Antibody mutations against a BrnT family toxin

The target, a BrnT family toxin from Alphaproteobacteria: MAFGDRIFEDDDHLLIPSIREVDGEERFKVVGIVEEKLFTGVFVWRGDLPRFISVRRSNKGEERTYRTAG

The starting binder, an antibody Fv: VH: EVQLVESGGDLVKPGGSLKLSCAASGFTFSSIGMSWVRQTPDKRLEWVATIYPDGRNKYYPDTVKGRFTISRDNAKNTLYLQMSSLKSEDTAMYYCTRYNIRIPRSAYIFDYWGQGTSVTVSS VL: NIMMTQSPSSLAVSAGEKVTMNCKSSQSLLSEFYGKNSLAWYQQKPGQSPKLLIYWASNRYSGVPDRFTGSGSGTDFTLTISSVQTEDLAVYYCHQNRNFTIDTFGGGTKLEIK

This is the structural model for those sequences.
């Protein structure tokens, strides 16, 4: 299991289109907790499966959004 | 309580421009997606624009792309819709809505709607 | 480019009766990743703005009475009101966001109470 897939296991994850469309494919951010730390995965959908481009610790803005998005 | 109050609706001629505003309160505005949805005189609903929390990612249907611009001022808790090259088919009640981004809880949905502001495009 | 079709366009029933209305999409709304259908229902009472009733096809939004039930999967969806009350007079709209960036609505079903 890729580390990025674990972000989706957070039942409170955020899913945000975040990067301009490239070649008809949109990029997305998934923001969620893994092992008590907040991570951001950048991915594209390939069919119904995420293909991760990068996974990193969430920045301060993403952390605030995660805490306060309804 | 969540409140969304639209303003700026008016009677304009075809080809004209208009800017709508939506004042938001009762939630952390900068952390939520926002949308405009319009209701035409025949009562059909049409999604018009969505903007994500950081104000950079924006989406539009082809019917308004290139003519409408959604924007937000997170410091003022205000959502905007700049409309240009207006046509008679843009006549509608324009609703400001919250667009949820916490997917496992509720999917992308319009969970709160304002009262609307009326736009009429007529000669 | 997912088309949403609602039926009937209008109906009238007596208070206490069961009502069923339908929404059909031109493509499947099932997200195999989430295992759920990206379909919502909204209620608009006369003179009011729309309000969310149902999300993920079958989940009631907070504060929505138990008499409202969403069901269906794929391309065929149903909103059922088990015992209609006078305050349920409204137009009901279905809405899809299967591809996450494009939202479309059905044409609405108007419910009247005799």
């Amino acid at each position: 299991m890729a580390f990025g897939d674990r972000i989706f296991e957070d039942d409170d994850h955020l899913l945000i289109p975040s990067i301009r469309e490239v070649d008809g494919e949109e990029r997305f951010k998934v923001v969620g907790i893994v092992e008590e730390k907040l991570f951001t995965g950048v991915f594209v959908w390939r069919g119904d499966l995420p293909r991760f481009i990068s996974v990193r610790r969430s920045n301060k803005g993403e952390e605030r959004t995660y805490r306060t998005a309804g | 309580e969540v409140q969304l109050v639209e303003s700026g609706g008016d009677l304009v001629k075809p080809g004209g421009s208009l800017k709508l505003s939506c004042a938001a309160s009762g939630f952390t505005f900068s952390s939520i997606g926002m949308s405009w949805v319009r209701q035409t005189p025949d009562k059909r609903l049409e999604w018009v624009a969505t903007i994500y929390p950081d104000g950079r990612n924006k989406y539009y249907p082809d019917t308004v792309k290139g003519r409408f611009t959604i924007s937000r001022d997170n410091a003022k808790n205000t959502l905007y819709l700049q409309m240009s090259s207006l046509k008679s088919e843009d006549t509608a009640m324009y609703y400001c809505t919250r667009y949820n981004i916490r997917i496992p809880r509720s999917a992308y949905i319009f969970d709160y709607w304002g009262q609307g502001t009326s736009v009429t495009v007529s000669s | 480019n997912i088309m949403m079709t609602q039926s009937p366009s209008s109906l009238a029933v007596s208070a206490g009766e069961k009502v069923t209305m339908n929404c059909k999409s031109s493509q499947s709304l099932l997200s195999e990743f989430y295992g759920k259908n990206s379909l919502a229902w909204y209620q608009q009472k006369p003179g009011q703005s729309p309000k969310l009733l149902i999300y993920w096809a079958s989940n009631r939004y907070s504060g929505v009475p138990d008499r409202f039930t969403g069901s269906g999967s794929g391309t065929d969806f149903t909103l059922t009101i088990s015992s209609v009350q006078t305050e349920d007079l409204a137009v009901y709209y279905c809405h899809q966001n299967r591809n996450f960036t494009i939202d479309t609505f059905g044409g609405g079903t108007k419910l009247e109470i005799k």

Binder residues carry the prefix HC (heavy chain) or LC (light chain), and all others belong to the target. Numbering is sequential along each chain and follows no antibody scheme.

The site centres on the target's strand from Leu14 to Pro17, met by CDR-H3, CDR-H2 and CDR-L3. To one side, CDR-H1 lies against the helix bearing Thr65 and Thr68. To the other, CDR-L1 meets Phe8, Trp45, Asp48 and Pro50.

All structures and effects here come from computation, not from experiment. Each trial mutates the current lead, which at first is the starting binder, and is compared with it.

LC Phe33, in CDR-L1, rests against the target's Phe8, Trp45, Asp48 and Pro50. Does LC F33V make the antibody bind better?

Prediction: No, it is expected to bind far worse. No reliable pose emerges, so the new contacts are unknown. Valine is probably too small to cover the largely nonpolar patch under the ring.

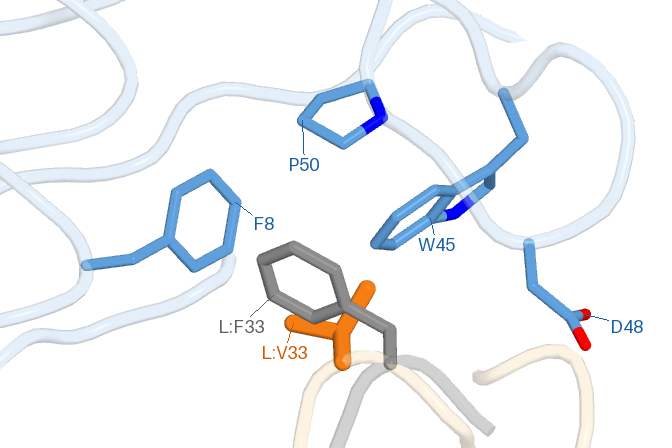
LC F33V, with the old side chain in gray, the new one in orange, and target Phe8, Trp45, Asp48 and Pro50 in blue. Here and below, any dashes link polar atoms that lie close in one sampled model; the text goes by what most predictions agree on, which may be fewer bonds.

LC F33I puts isoleucine in place of the same ring, on the same patch. Is this variant expected to keep, gain or lose binding?

Prediction: Likely to lose binding. Isoleucine still reaches Phe8, Trp45 and Pro50 but not Asp48, and HC Ser31 loses touch with Thr65. The loss is milder than with valine, suggesting that nonpolar bulk helps and that a broad ring fits these aromatic neighbours better still.

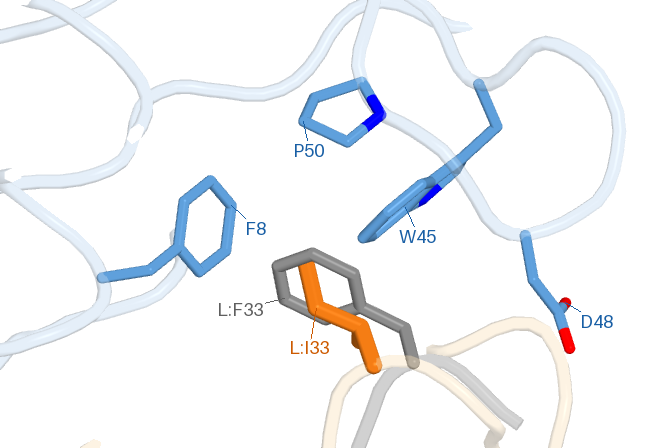
LC F33I with target Phe8, Trp45, Asp48 and Pro50.

HC Ser31, in CDR-H1, sits against Thr65 and Thr68 of the target helix and hydrogen-bonds to Thr68. Is HC S31M predicted to strengthen or weaken binding?

Prediction: Expected to weaken it greatly. The complex cannot be modelled with confidence. Methionine lacks the serine hydroxyl, and its long side chain may not fit so close to the helix.

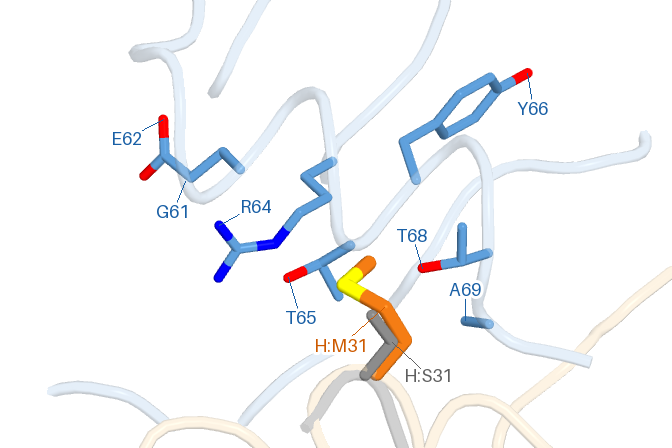
HC S31M laid onto the current lead's pose, with target residues including Arg64, Thr65, Thr68 and Ala69.

HC Pro53, in CDR-H2, also touches Thr65. Does HC P53I improve binding?

Prediction: No, modelled binding stays about the same. Isoleucine leans on Thr65 as proline does, so either nonpolar side chain seems adequate for this contact. The mutation is not kept.

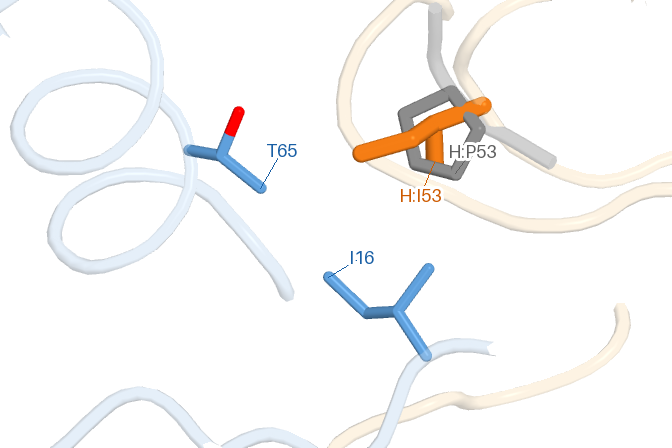
HC P53I with target Ile16 and Thr65.

HC Arg105, in CDR-H3, forms a salt bridge with Asp12 and a hydrogen bond to the Gly70 backbone. Should we expect HC R105S to keep, gain or lose binding?

Prediction: Likely to keep it. Serine gives up both interactions and only grazes Asp11, while HC Asn57 gains a hydrogen bond to the Ile19 backbone. That may compensate, or the arginine's bonds to target loops may be worth little in competition with water. The current lead stands.

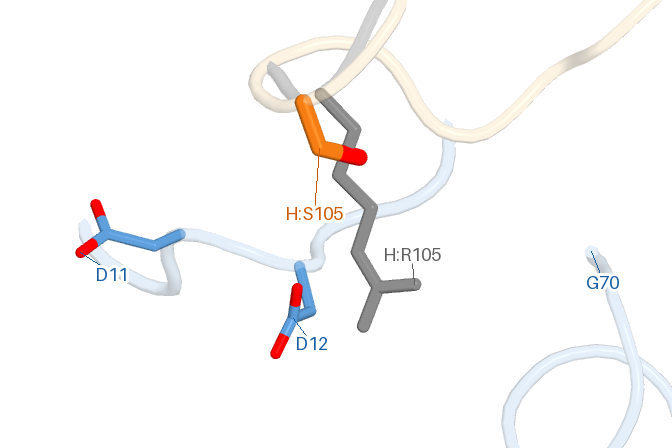
HC R105S with target Asp11, Asp12 and Gly70.

LC Phe100, in CDR-L3, nestles against Leu15, Phe28 and Trp45. Would LC F100P strengthen or weaken binding?

Prediction: Expected to weaken it. Proline touches Pro17 and Phe28 but misses Leu15 and Trp45. Other contacts rearrange: LC Asn99 gains a hydrogen bond to Glu26, for example, while HC Ile103 comes away from Leu15. The new contacts apparently cannot make up for a large ring in this hydrophobic cluster.

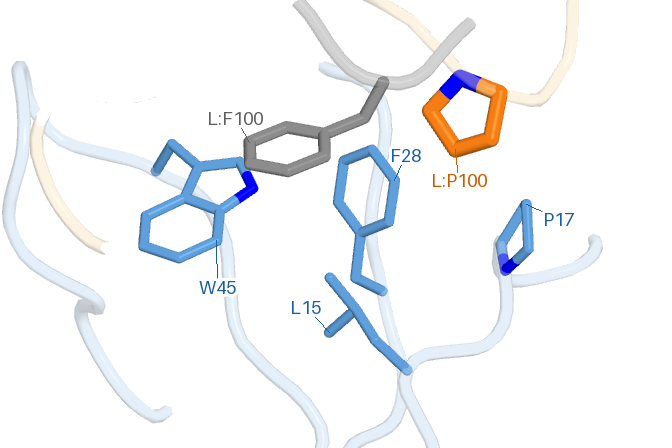
LC F100P with target Leu15, Pro17, Phe28 and Trp45.

LC F100N swaps that same ring, beside Leu15, Phe28 and Trp45, for an amide. Does the antibody bind better?

Prediction: No, computed binding is far worse, and no dependable pose is found. Asparagine is both smaller and polar, which probably suits this greasy surface even less than the nonpolar proline does.

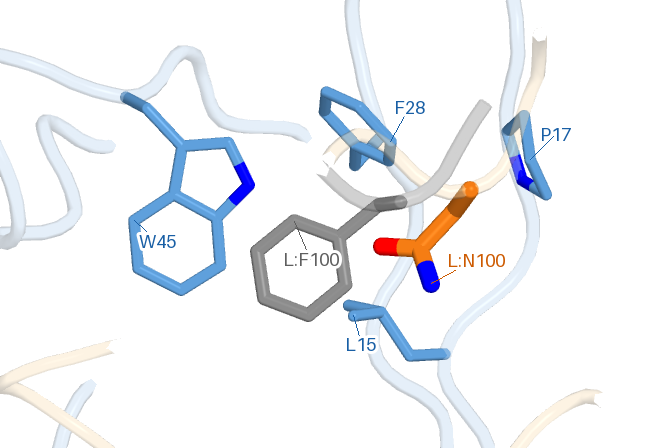
LC F100N with target Leu15, Pro17, Phe28 and Trp45.

HC S31D brings a negative charge to the spot where serine meets Thr65 and Thr68. Is it expected to keep, gain or lose binding?

Prediction: Likely to lose binding. Aspartate retains a hydrogen bond to Thr68 and adds a salt bridge with Arg64, but the Thr65 contact goes. The close fit of serine may matter more than the new charge pair.

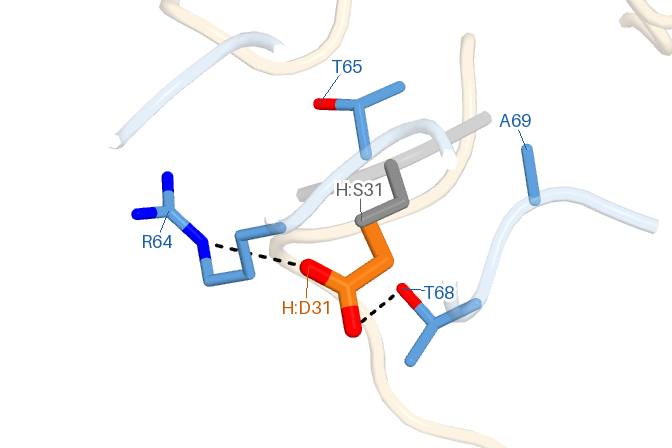
HC S31D with target Arg64, Thr65, Thr68 and Ala69.

LC F33K places a positive charge where phenylalanine meets Phe8, Trp45, Asp48 and Pro50. Is it predicted to strengthen or weaken binding?

Prediction: Expected to weaken it sharply, with no trustworthy pose to inspect. Lysine could in principle pair with Asp48, but the rest of the patch is nonpolar, and burying a charge there is probably costly.

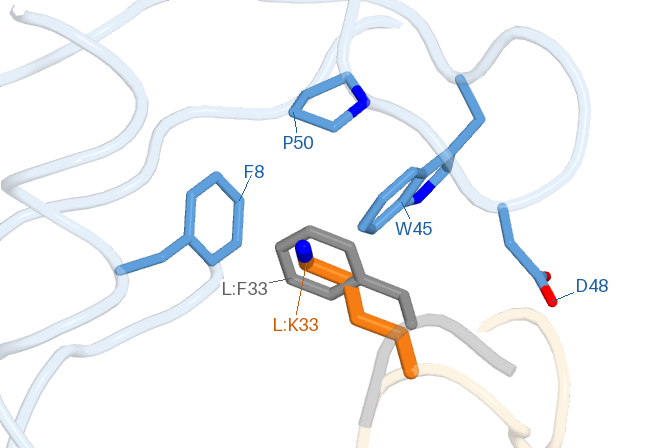
LC F33K with target Phe8, Trp45, Asp48 and Pro50.

HC S31H replaces the serine beside Thr65 and Thr68 with a ring that can also form hydrogen bonds. Does it improve binding?

Prediction: No, modelled binding is worse. Histidine bonds to Thr68 and reaches Arg64, but like aspartate it loses Thr65. Methionine, aspartate and histidine are all larger than serine, which points to limited room here.

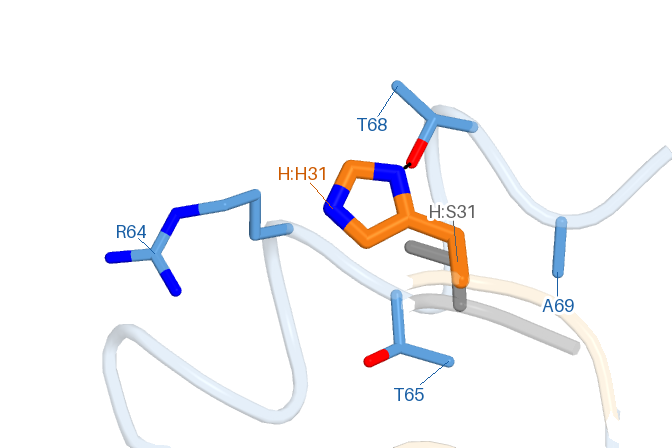
HC S31H with target Arg64, Thr65, Thr68 and Ala69.

LC Arg98, in CDR-L3, makes a salt bridge with Asp48. Should LC R98N keep, gain or lose binding?

Prediction: Expected to lose binding. Asparagine finds no lasting contact with the target, and the pose shifts. HC Tyr59 gains a hydrogen bond to the Pro17 backbone, but HC Ser31, HC Ile103 and HC Pro104 come off Thr65, Leu15 and Asp11, respectively. The salt bridge may help hold the whole antibody in position.

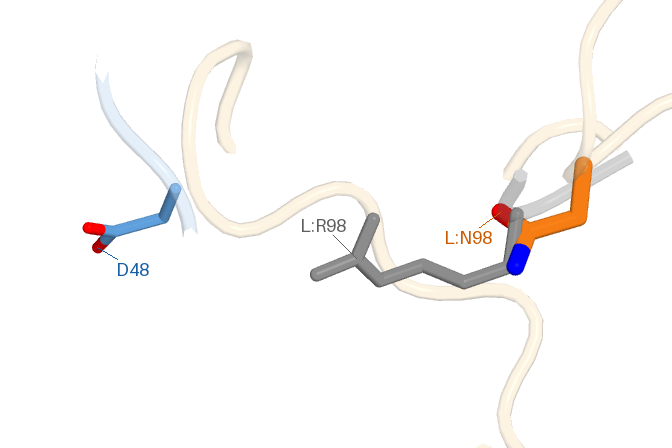
LC R98N with target Asp48.

HC Tyr52, in CDR-H2, lies over Ile16 and Pro17. Would HC Y52F, which removes its hydroxyl, strengthen or weaken binding?

Prediction: Expected to weaken it. Phenylalanine covers the same residues, while HC Tyr59 gains a hydrogen bond to the Pro17 backbone and HC Ser31 loses Thr65. These contacts do not clearly explain the decline.

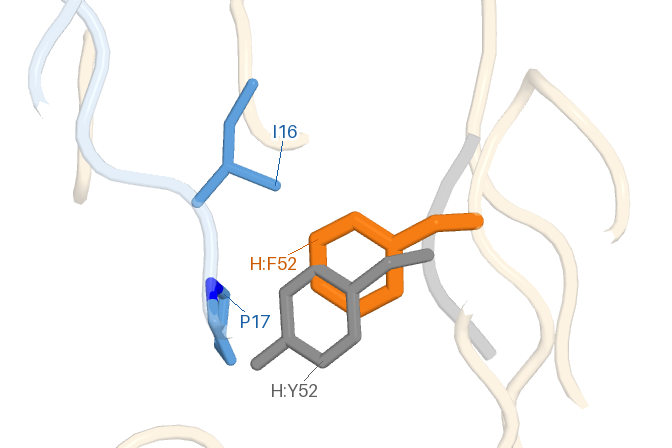
HC Y52F with target Ile16 and Pro17.

HC Asn100, in CDR-H3, has no consistent contact with the target. Does HC N100S make the antibody bind better?

Prediction: Yes, computed binding goes up, and this variant becomes the current lead. Serine has no consistent contact either, so the contacts offer no explanation. One possibility is that the smaller residue helps the loop settle where its neighbour, HC Ile101, pairs backbone to backbone with Leu15.

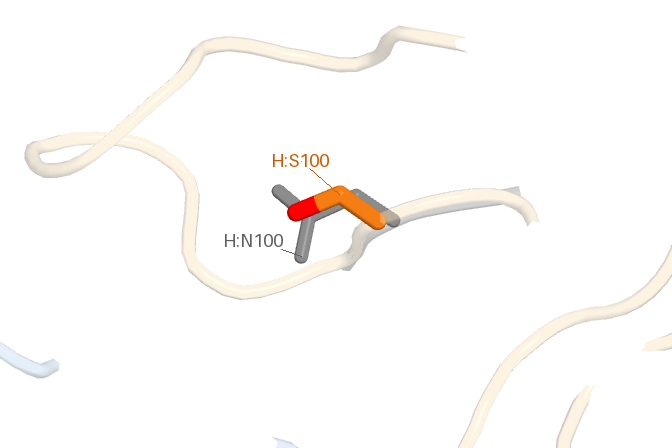
HC N100S, with no target residue near enough to be drawn.

HC Ile32, in CDR-H1, just brushes Ala69. Is HC I32A expected to keep, gain or lose binding?

Prediction: Likely to keep it. Alanine makes no stable contact with the target, but there seems to be little to lose at this position. The current lead retains isoleucine.

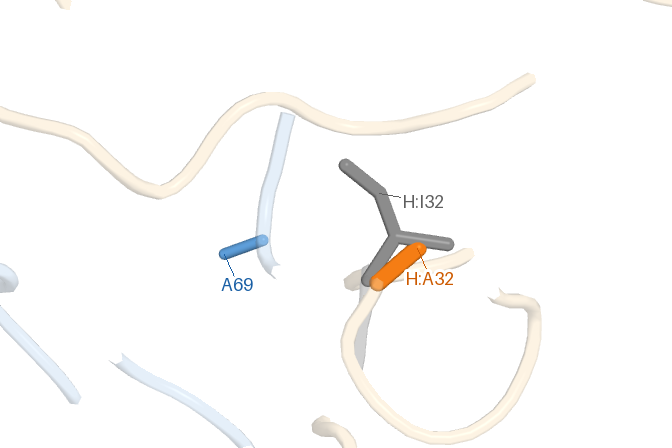
HC I32A with target Ala69.

LC Ser31, in CDR-L1, makes only glancing contact with Asp48. Is LC S31H predicted to strengthen or weaken binding?

Prediction: Expected to strengthen it, and the mutation joins HC N100S in the current lead. Histidine lies against Trp45 and Asp48, LC Tyr34 now reaches Trp45 too, and the negative charge of LC Glu32 is no longer close to that of Asp48. Better cover of the tryptophan and less repulsion plausibly outweigh what is lost: the contact of HC Pro53 with Thr65 and a hydrogen bond from HC Tyr59 to the Ser18 backbone.

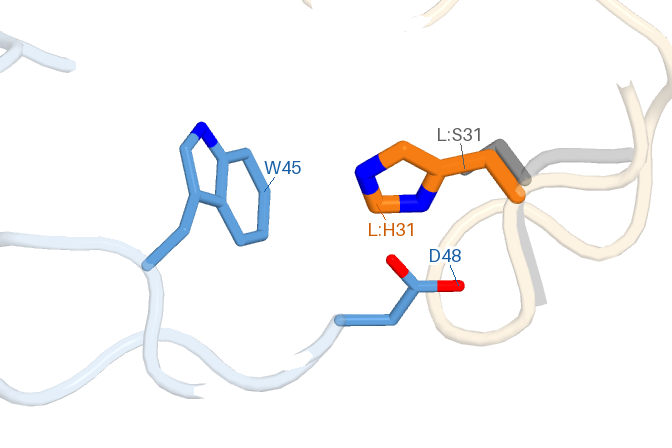
LC S31H with target Trp45 and Asp48.

HC Pro104, in CDR-H3, rests on Asp11 and His13. Does HC P104R improve binding?

Prediction: No, modelled binding stays about the same. Arginine forms a salt bridge with Asp11 but leaves His13, which HC Ile103 picks up amid other contact changes. Gains and losses appear to cancel, and the mutation is not carried forward.

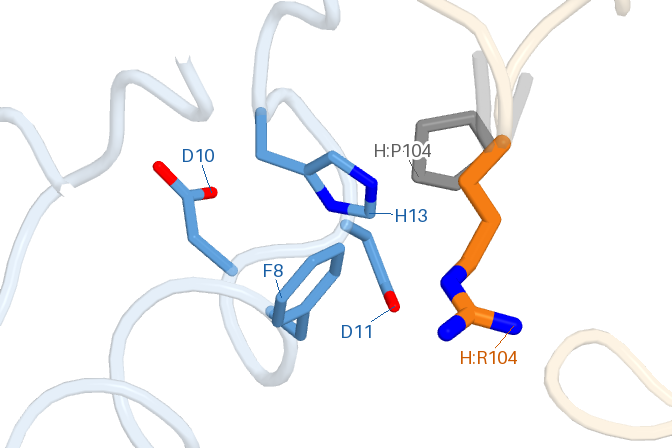
HC P104R with target Phe8, Asp10, Asp11 and His13.

In the current lead, LC Tyr34 of CDR-L1 touches Phe8, His13 and Trp45 and hydrogen-bonds to His13. Should we expect LC Y34A to keep, gain or lose binding?

Prediction: A large loss of binding is expected, and the antibody can no longer be placed reliably. A methyl group can supply neither the ring's surface nor its hydrogen bond, and this trial cannot tell which matters more.

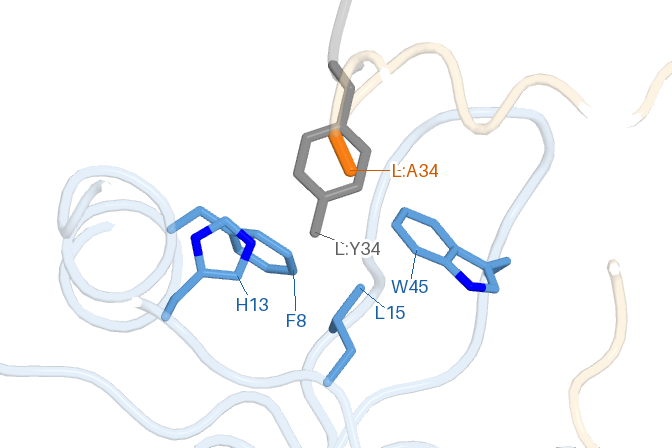
LC Y34A with target Phe8, His13, Leu15 and Trp45.

The best design overall carries HC N100S and LC S31H. It is predicted to bind far better than the starting antibody, with a confidently modelled interface.

Its sequence: VH: EVQLVESGGDLVKPGGSLKLSCAASGFTFSSIGMSWVRQTPDKRLEWVATIYPDGRNKYYPDTVKGRFTISRDNAKNTLYLQMSSLKSEDTAMYYCTRYSIRIPRSAYIFDYWGQGTSVTVSS VL: NIMMTQSPSSLAVSAGEKVTMNCKSSQSLLHEFYGKNSLAWYQQKPGQSPKLLIYWASNRYSGVPDRFTGSGSGTDFTLTISSVQTEDLAVYYCHQNRNFTIDTFGGGTKLEIK

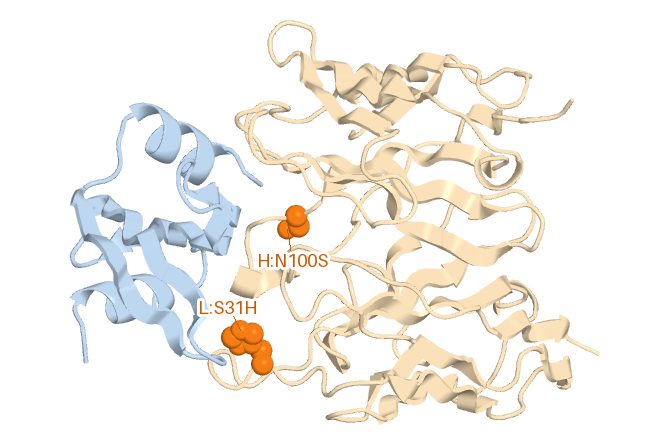
The whole final complex, with the target in pale blue, the binder in pale orange, and the side chains from HC N100S and LC S31H as orange spheres.

What does this target want from a binder? Above all, the predictions favor aromatic rings around the target's Trp45: LC Phe33 toward Phe8 and Pro50, LC Tyr34 toward Phe8 and His13, and LC Phe100 toward Leu15 and Phe28. LC His31 extends that cover, and LC Arg98 supplies a positive partner for nearby Asp48.

On the heavy chain, they favor a small hydrogen-bonding serine at HC 31 against the helix, tyrosine over phenylalanine at HC 52, and serine over asparagine at HC 100. HC Ile101, HC Arg102, HC Ile103 and HC Tyr108 hydrogen-bond to the target's backbone in the final model, although no trial tests them. HC 32, HC 53, HC 104 and HC 105 each tolerate the one replacement tried.

The predictions argue against trading the rings at LC 33, LC 34 and LC 100 for smaller or polar nonaromatic side chains, against enlarging HC Ser31, and against removing LC Arg98. Salt bridges are best judged by location: the one to Asp48 appears to matter, the one to Asp12 seems dispensable, and new ones to Asp11 or Arg64 bring no predicted gain.